A minibinder for phosphoribosyl-ATP pyrophosphatase

The starting design was a helical minibinder of 73 residues that took up no reliable position on its target, the phosphoribosyl-ATP pyrophosphatase of Candidatus Portiera aleyrodidarum. Every structure and effect on binding described here was computed, not measured in a laboratory.

Target sequence: MDKVLDKLFLILQNRKHSDHKKSYVSSLYKKGIKQILKKINEETNELIIAIKNFKENKYKDKFLRYEIIKETADLWFHTLICISFLDILHTEIVEELSKRLNISGFEEKNNRISF

Starting design: MSEEEIEELREMIEELLEILKKYDPELAEDFRELYEDAKTNPENYPLLAGILETIKDDIEEDEEEEEEEEEEN

All mutations were in the binder, and each step was made from, and compared with, the best design up to that point, called the current lead.

Step 1. With Ala49 to Tyr and Ile55 to Lys, both in helix 3, the predicted grip on the target was looser than before. Neither design could be placed with confidence, so no contact explained the difference. The starting design remained the current lead.

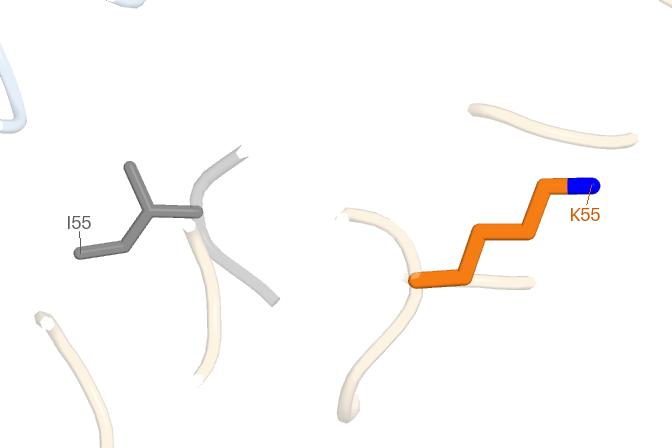
Ile55 to Lys, with the old binder laid onto the new pose, the old side chain gray and the new one orange; target residues, blue in close-ups, were too distant to draw. In every panel, a dashed line is a polar contact in that particular model; the description keeps to bonds found in a majority of the models.

Step 2. The variant combining Leu9 to Tyr, Met12 to Lys and Glu53 to Asp was predicted to bind more tightly than the current lead. A defined pose emerged, with Tyr9 and Lys12 of binder helix 1 resting against target Tyr66. Binder Asp53, in helix 3, hydrogen-bonded to that tyrosine and lay against target Lys70. Engaging both the ring and the hydroxyl of the tyrosine may have anchored the binder, although no mutation could be credited alone. All three were carried forward.

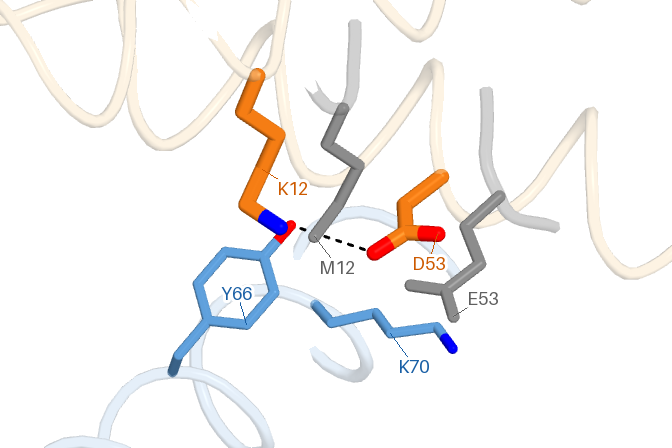
Glu53 to Asp and Met12 to Lys, with target Tyr66 and Lys70.

Step 3. In the computational screen, Leu34 to Glu was predicted to weaken binding. This helix 2 leucine had nestled among target Val4, Lys7 and Leu8, whereas the variant had no dependable pose. A carboxylate is costly to strip of water and probably suited this largely nonpolar patch poorly, despite the nearby lysine. Leucine stayed.

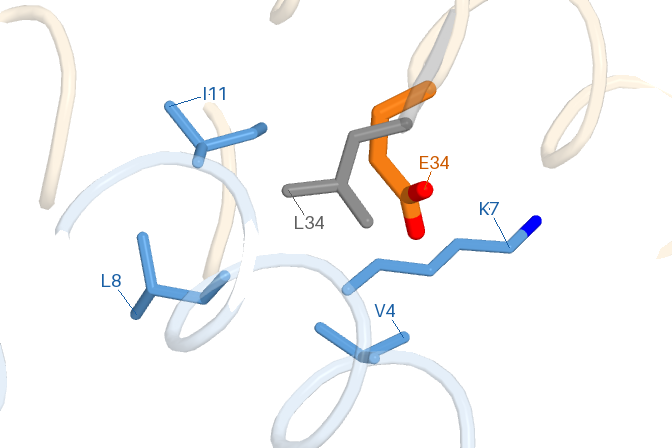
Leu34 to Glu, with target Val4, Lys7, Leu8 and Ile11.

Step 4. For Leu27 to Gln, Asn41 to Met and Ile51 to Ala, the computed verdict was strongly destabilizing for binding. Binder Leu27 in helix 2 had leaned on target Arg15, loop residue Asn41 had grazed target Met1, and Ile51 in helix 3 had covered target Ala73 and Phe77. The variant could no longer be placed reliably and was discarded. Loss of nonpolar surface at positions 27 and 51 was a plausible cause, but the effects could not be separated.

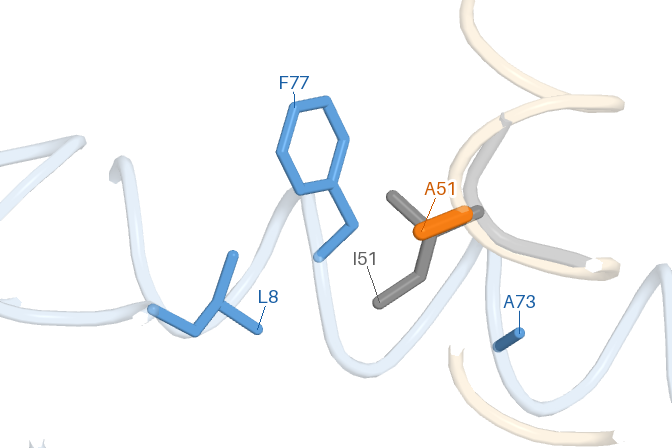
Ile51 to Ala, with the variant laid onto the earlier pose beside target Leu8, Ala73 and Phe77.

Step 5. In this binder, Asp30 to Tyr with Leu34 to Gly greatly reduced predicted binding. Asp30 had touched target Ile11 and formed a salt bridge with target Arg15, one turn along helix 2 from Leu34 and its nonpolar patch. With both replaced, the pose became uncertain. The missing charge, the missing leucine side chain and glycine's tendency to loosen helices could all have contributed. Neither mutation was kept.

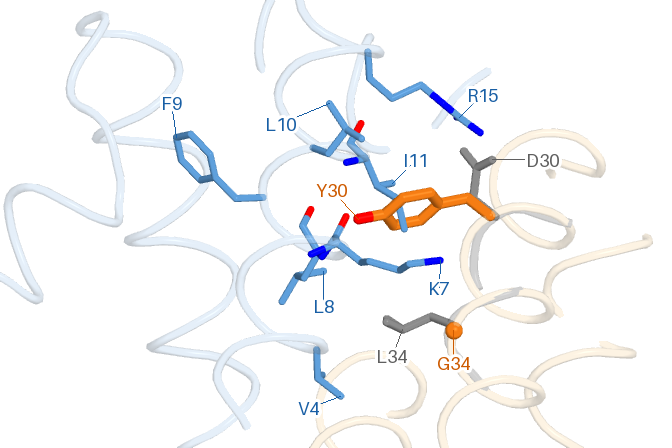
Asp30 to Tyr and Leu34 to Gly, with the variant laid onto the earlier pose near target Val4, Lys7, Leu8, Ile11 and Arg15.

Step 6. The Asp37 to Val variant's modelled grip was tighter than before. The aspartate, in helix 2, had formed a salt bridge with target Lys7, while valine lay against target Lys3 and Val4. Binder Glu33 took over the pairing with that Lys7, and binder Ile59 reached target Tyr24. The design thus appeared to gain nonpolar contact without leaving the lysine unpartnered, and it became the current lead.

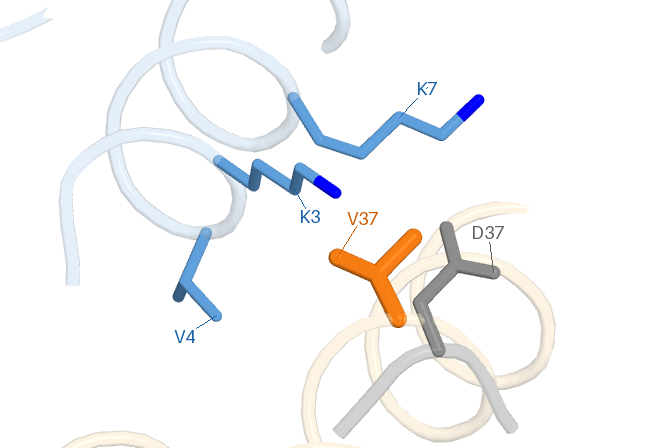
Asp37 to Val, with target Lys3, Val4 and Lys7.

Step 7. The Ile55 to Val variant was expected to bind about as tightly as the current lead. Isoleucine had reached from helix 3 to target Tyr24 and Phe77, and the shorter valine met only Phe77, suggesting that the tyrosine contact from this position added little. The mutation was not adopted.

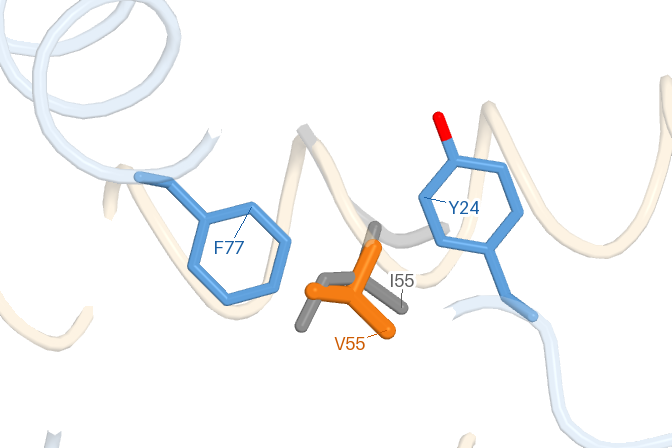
Ile55 to Val, with target Tyr24 and Phe77.

Step 8. Asn44 to Thr was predicted to strengthen binding. At the start of helix 3, asparagine had touched target Val4, and threonine also reached target Met1, its methyl group perhaps suiting these nonpolar neighbours better than an amide. Farther away, binder Glu26 gained salt bridges with target Arg15 and Lys21, while binder Asp24 lost its bridge to that arginine, so the benefit may not have been purely local. Thr44 was kept.

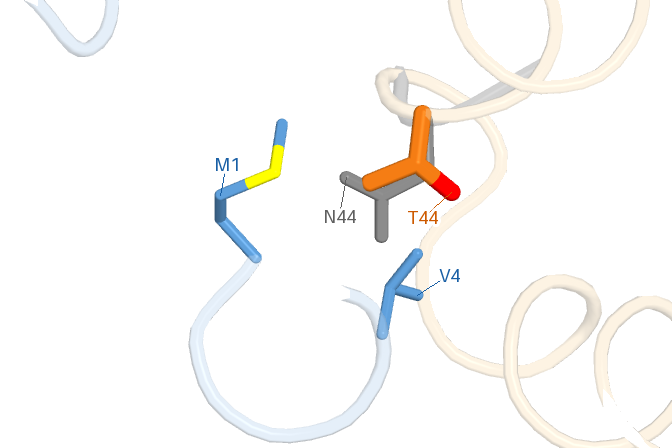
Asn44 to Thr, with target Met1 and Val4.

Step 9. For Asn41 to Asp with Thr54 to Asn, the computed verdict was stabilizing for binding. In the binder's loop, a glancing contact with target Met1 became a hydrogen bond to its backbone. Position 54 in helix 3 gave up a hydrogen bond to target Asp74 but stayed against it. Binder Glu26 and Leu27 no longer rested on target Lys21 and Arg15, respectively. The new backbone bond may have outweighed these losses, but neither mutation was tested alone. Both entered the current lead.

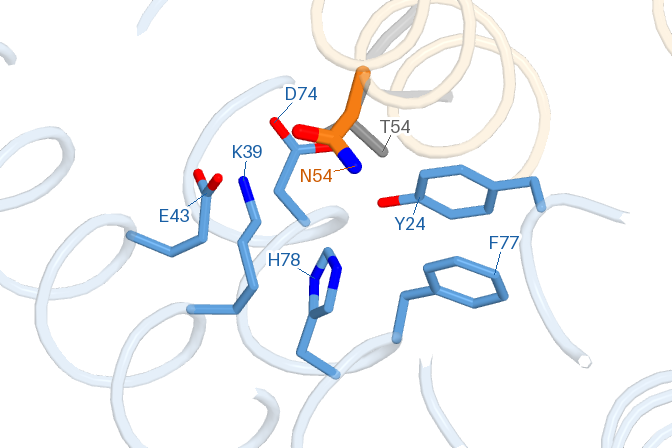
Thr54 to Asn, with target Tyr24, Lys39, Glu43, Asp74, Phe77 and His78.

Step 10. Gly50 to Trp with Asp57 to Tyr, both in helix 3, sharply reduced modelled binding. Gly50 had skimmed target Tyr66, Lys70 and Ala73, and Asp57 had formed a salt bridge with that lysine. No trustworthy pose remained. There may have been no room for an indole where the helices approached, and tyrosine could not replace the lost charge. The pair was dropped.

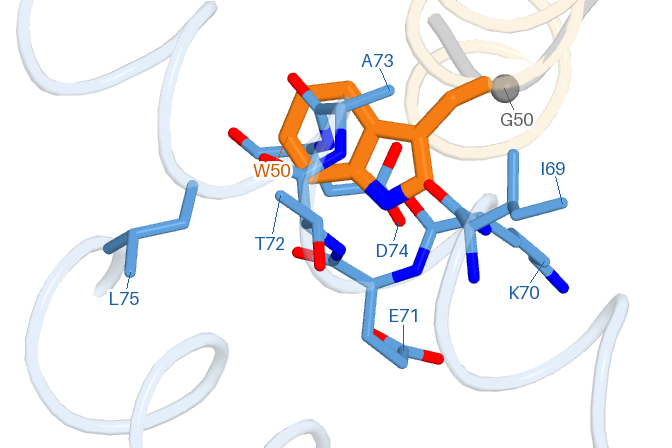
Gly50 to Trp, with the variant laid onto the earlier pose along target Ile69 through Leu75.

Step 11. With Asp58 to Glu, the predicted grip was looser than before. Either acid, projecting from helix 3, touched target Tyr24 and paired with target Lys39 near the like charge of target Glu43, but glutamate lost the hydrogen bond to the tyrosine. Binder Asp24 also lost its bond to that tyrosine's backbone, and binder Ile55 drew away from it. The extra methylene seemed to disturb a close fit, and aspartate was retained.

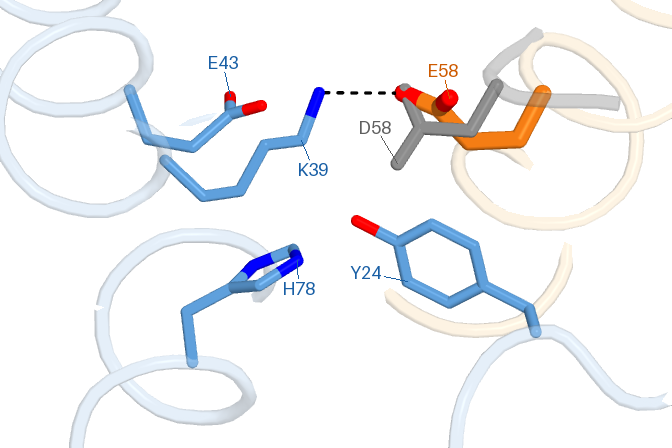
Asp58 to Glu, with target Tyr24, Lys39, Glu43 and His78.

Step 12. The variant with Leu47 to Phe and Ile55 to Val was computed to bind more tightly than the current lead. In helix 3, Leu47 had met target Ala73 and Trp76; phenylalanine kept these and extended to target Met1, Val4, Leu5 and Leu8. Val55 made no lasting contact, giving up target Tyr24 and Phe77. Among other shifts, binder Glu61 gained a salt bridge with target Lys39. Since Val55 alone had been neutral in an earlier lead, the likelier cause was the ring filling a hydrophobic space between target helices. Both mutations were carried forward.

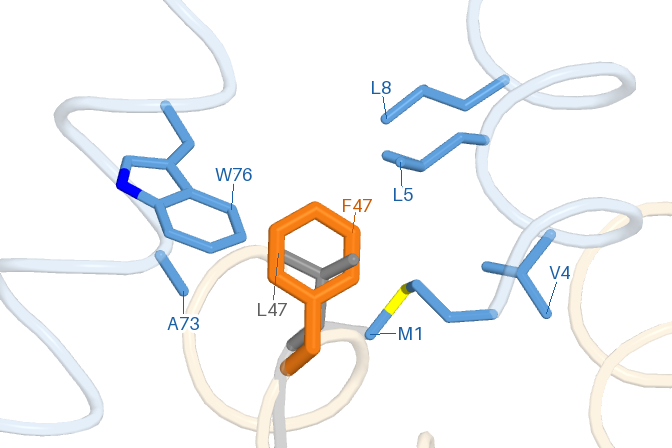
Leu47 to Phe, with target Met1, Val4, Leu5, Leu8, Ala73 and Trp76.

Step 13. In the screen, Ile51 to Val was predicted to weaken binding severely. Valine still met target Ala73 and Phe77, so the local contacts did not explain so large a loss. Farther along helix 3, binder Asp62 lost its hydrogen bonds to target Ser27 and Lys31 and its salt bridge with the latter, possibly because the smaller side chain let the helix settle differently. Isoleucine stayed.

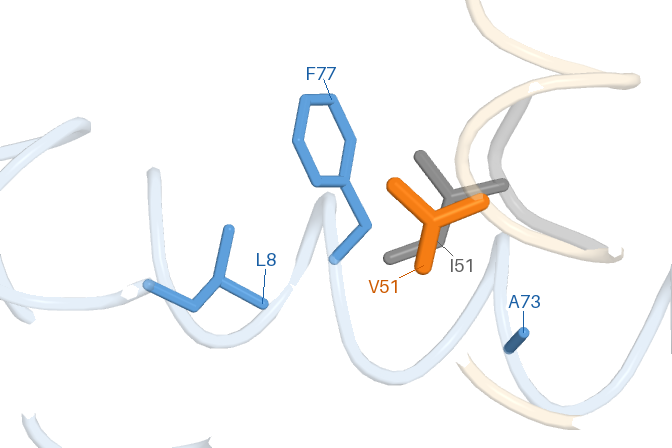
Ile51 to Val, with target Leu8, Ala73 and Phe77.

Step 14. For Asp58 to Glu, now made in the lead carrying Phe47 and Val55, the computed verdict was strongly destabilizing for binding. Both acids touched target Tyr24, paired with target Lys39 and lay near target Glu43 and Asp74. However, binder Ile59 left that tyrosine and binder Glu61 lost its bridge to that lysine. As in step 11, the longer side chain appeared to unsettle its neighbours, and it was rejected.

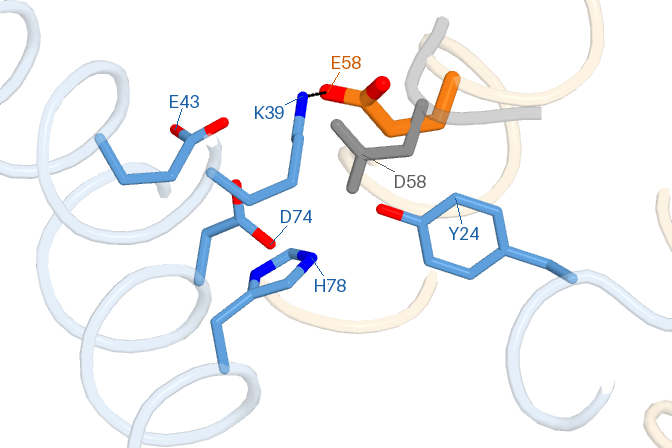
Asp58 to Glu, with target Tyr24, Lys39, Glu43, Asp74 and His78.

Step 15. Together, Lys12 to Tyr, Ala49 to Trp and Asn54 to Arg reduced predicted binding. Position 12 lost its hold on target Tyr66. Ala49 had only brushed that residue, whereas Trp49 spread over target Tyr66, Ile69 and Lys70. Arg54 exchanged a hydrogen bond to the backbone of target Lys70 for salt bridges with target Glu43, Glu46 and Glu71. These gains may have been outweighed by losses that included the hydrogen bonds from binder Asp53 to target Tyr66 and from binder Asp62 to target Ser27 and Lys31. None of the mutations was kept.

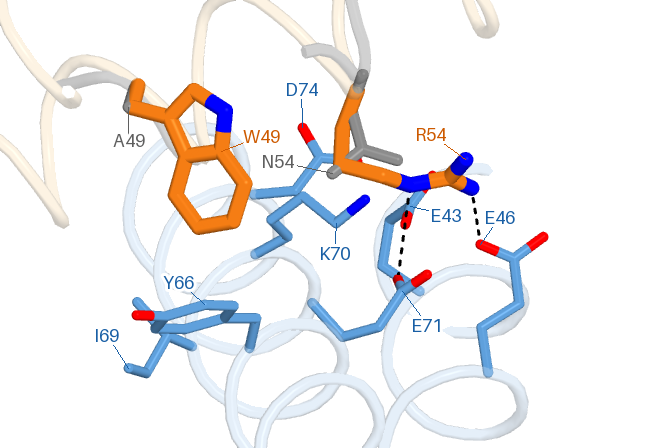
Asn54 to Arg and Ala49 to Trp, with target Glu43, Glu46, Tyr66, Ile69, Lys70, Glu71 and Asp74.

Step 16. The Glu33 to Gly variant's modelled grip was about as tight as before. The salt bridge from helix 2 to target Lys7 gave way to a marginal contact, suggesting that this ion pair contributed little by this stage. The current lead was unchanged.

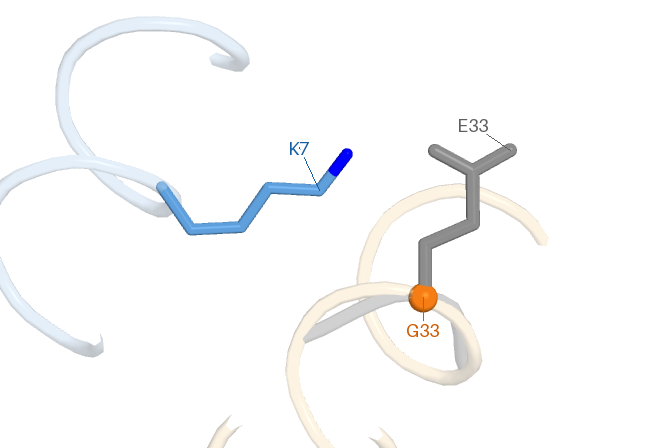
Glu33 to Gly, with target Lys7.

The best design overall came from step 12. It carried Leu9 to Tyr, Met12 to Lys, Asp37 to Val, Asn41 to Asp, Asn44 to Thr, Leu47 to Phe, Glu53 to Asp, Thr54 to Asn and Ile55 to Val. Its interface was modelled with confidence, and its predicted binding was far better than at the start.

Final design: MSEEEIEEYREKIEELLEILKKYDPELAEDFRELYEVAKTDPETYPFLAGILDNVKDDIEEDEEEEEEEEEEN

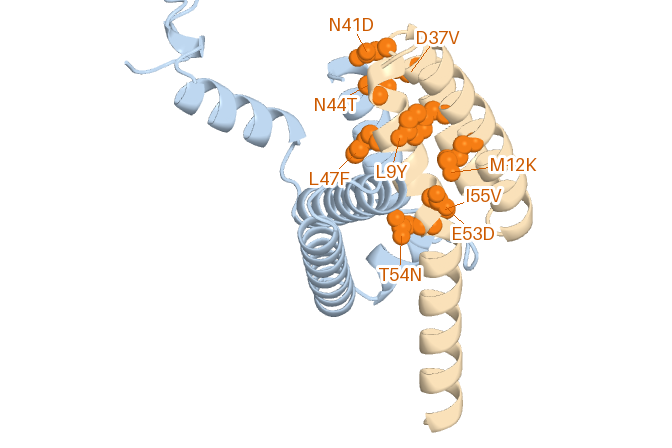
The final complex, with the target pale blue, the binder pale orange and side chains that differ from the start as orange spheres.

Against this target, the predictions favor a hydrophobic centre. That means leucine at binder position 34, valine at 37 and threonine at 44 along the target's first helix, phenylalanine at 47 between that helix and target Trp76, and isoleucine at 51 over target Ala73 and Phe77. They also favor binder Tyr9, Lys12 and Asp53 as a group around target Tyr66. At the edges, the favored design sets acids against basic residues: binder Glu26 and Asp30 at target Arg15, binder Asp58 and Glu61 at target Lys39, and binder Asp62 at target Lys31.

The predictions disfavor an acid at binder position 34, a shorter side chain at 51 and a longer acid at 58. On the weaker evidence of combined mutations, they also argue against bulk at 50, removing the acids at 30 and 57, and adding large side chains at 49 and 54 at the expense of existing hydrogen bonds.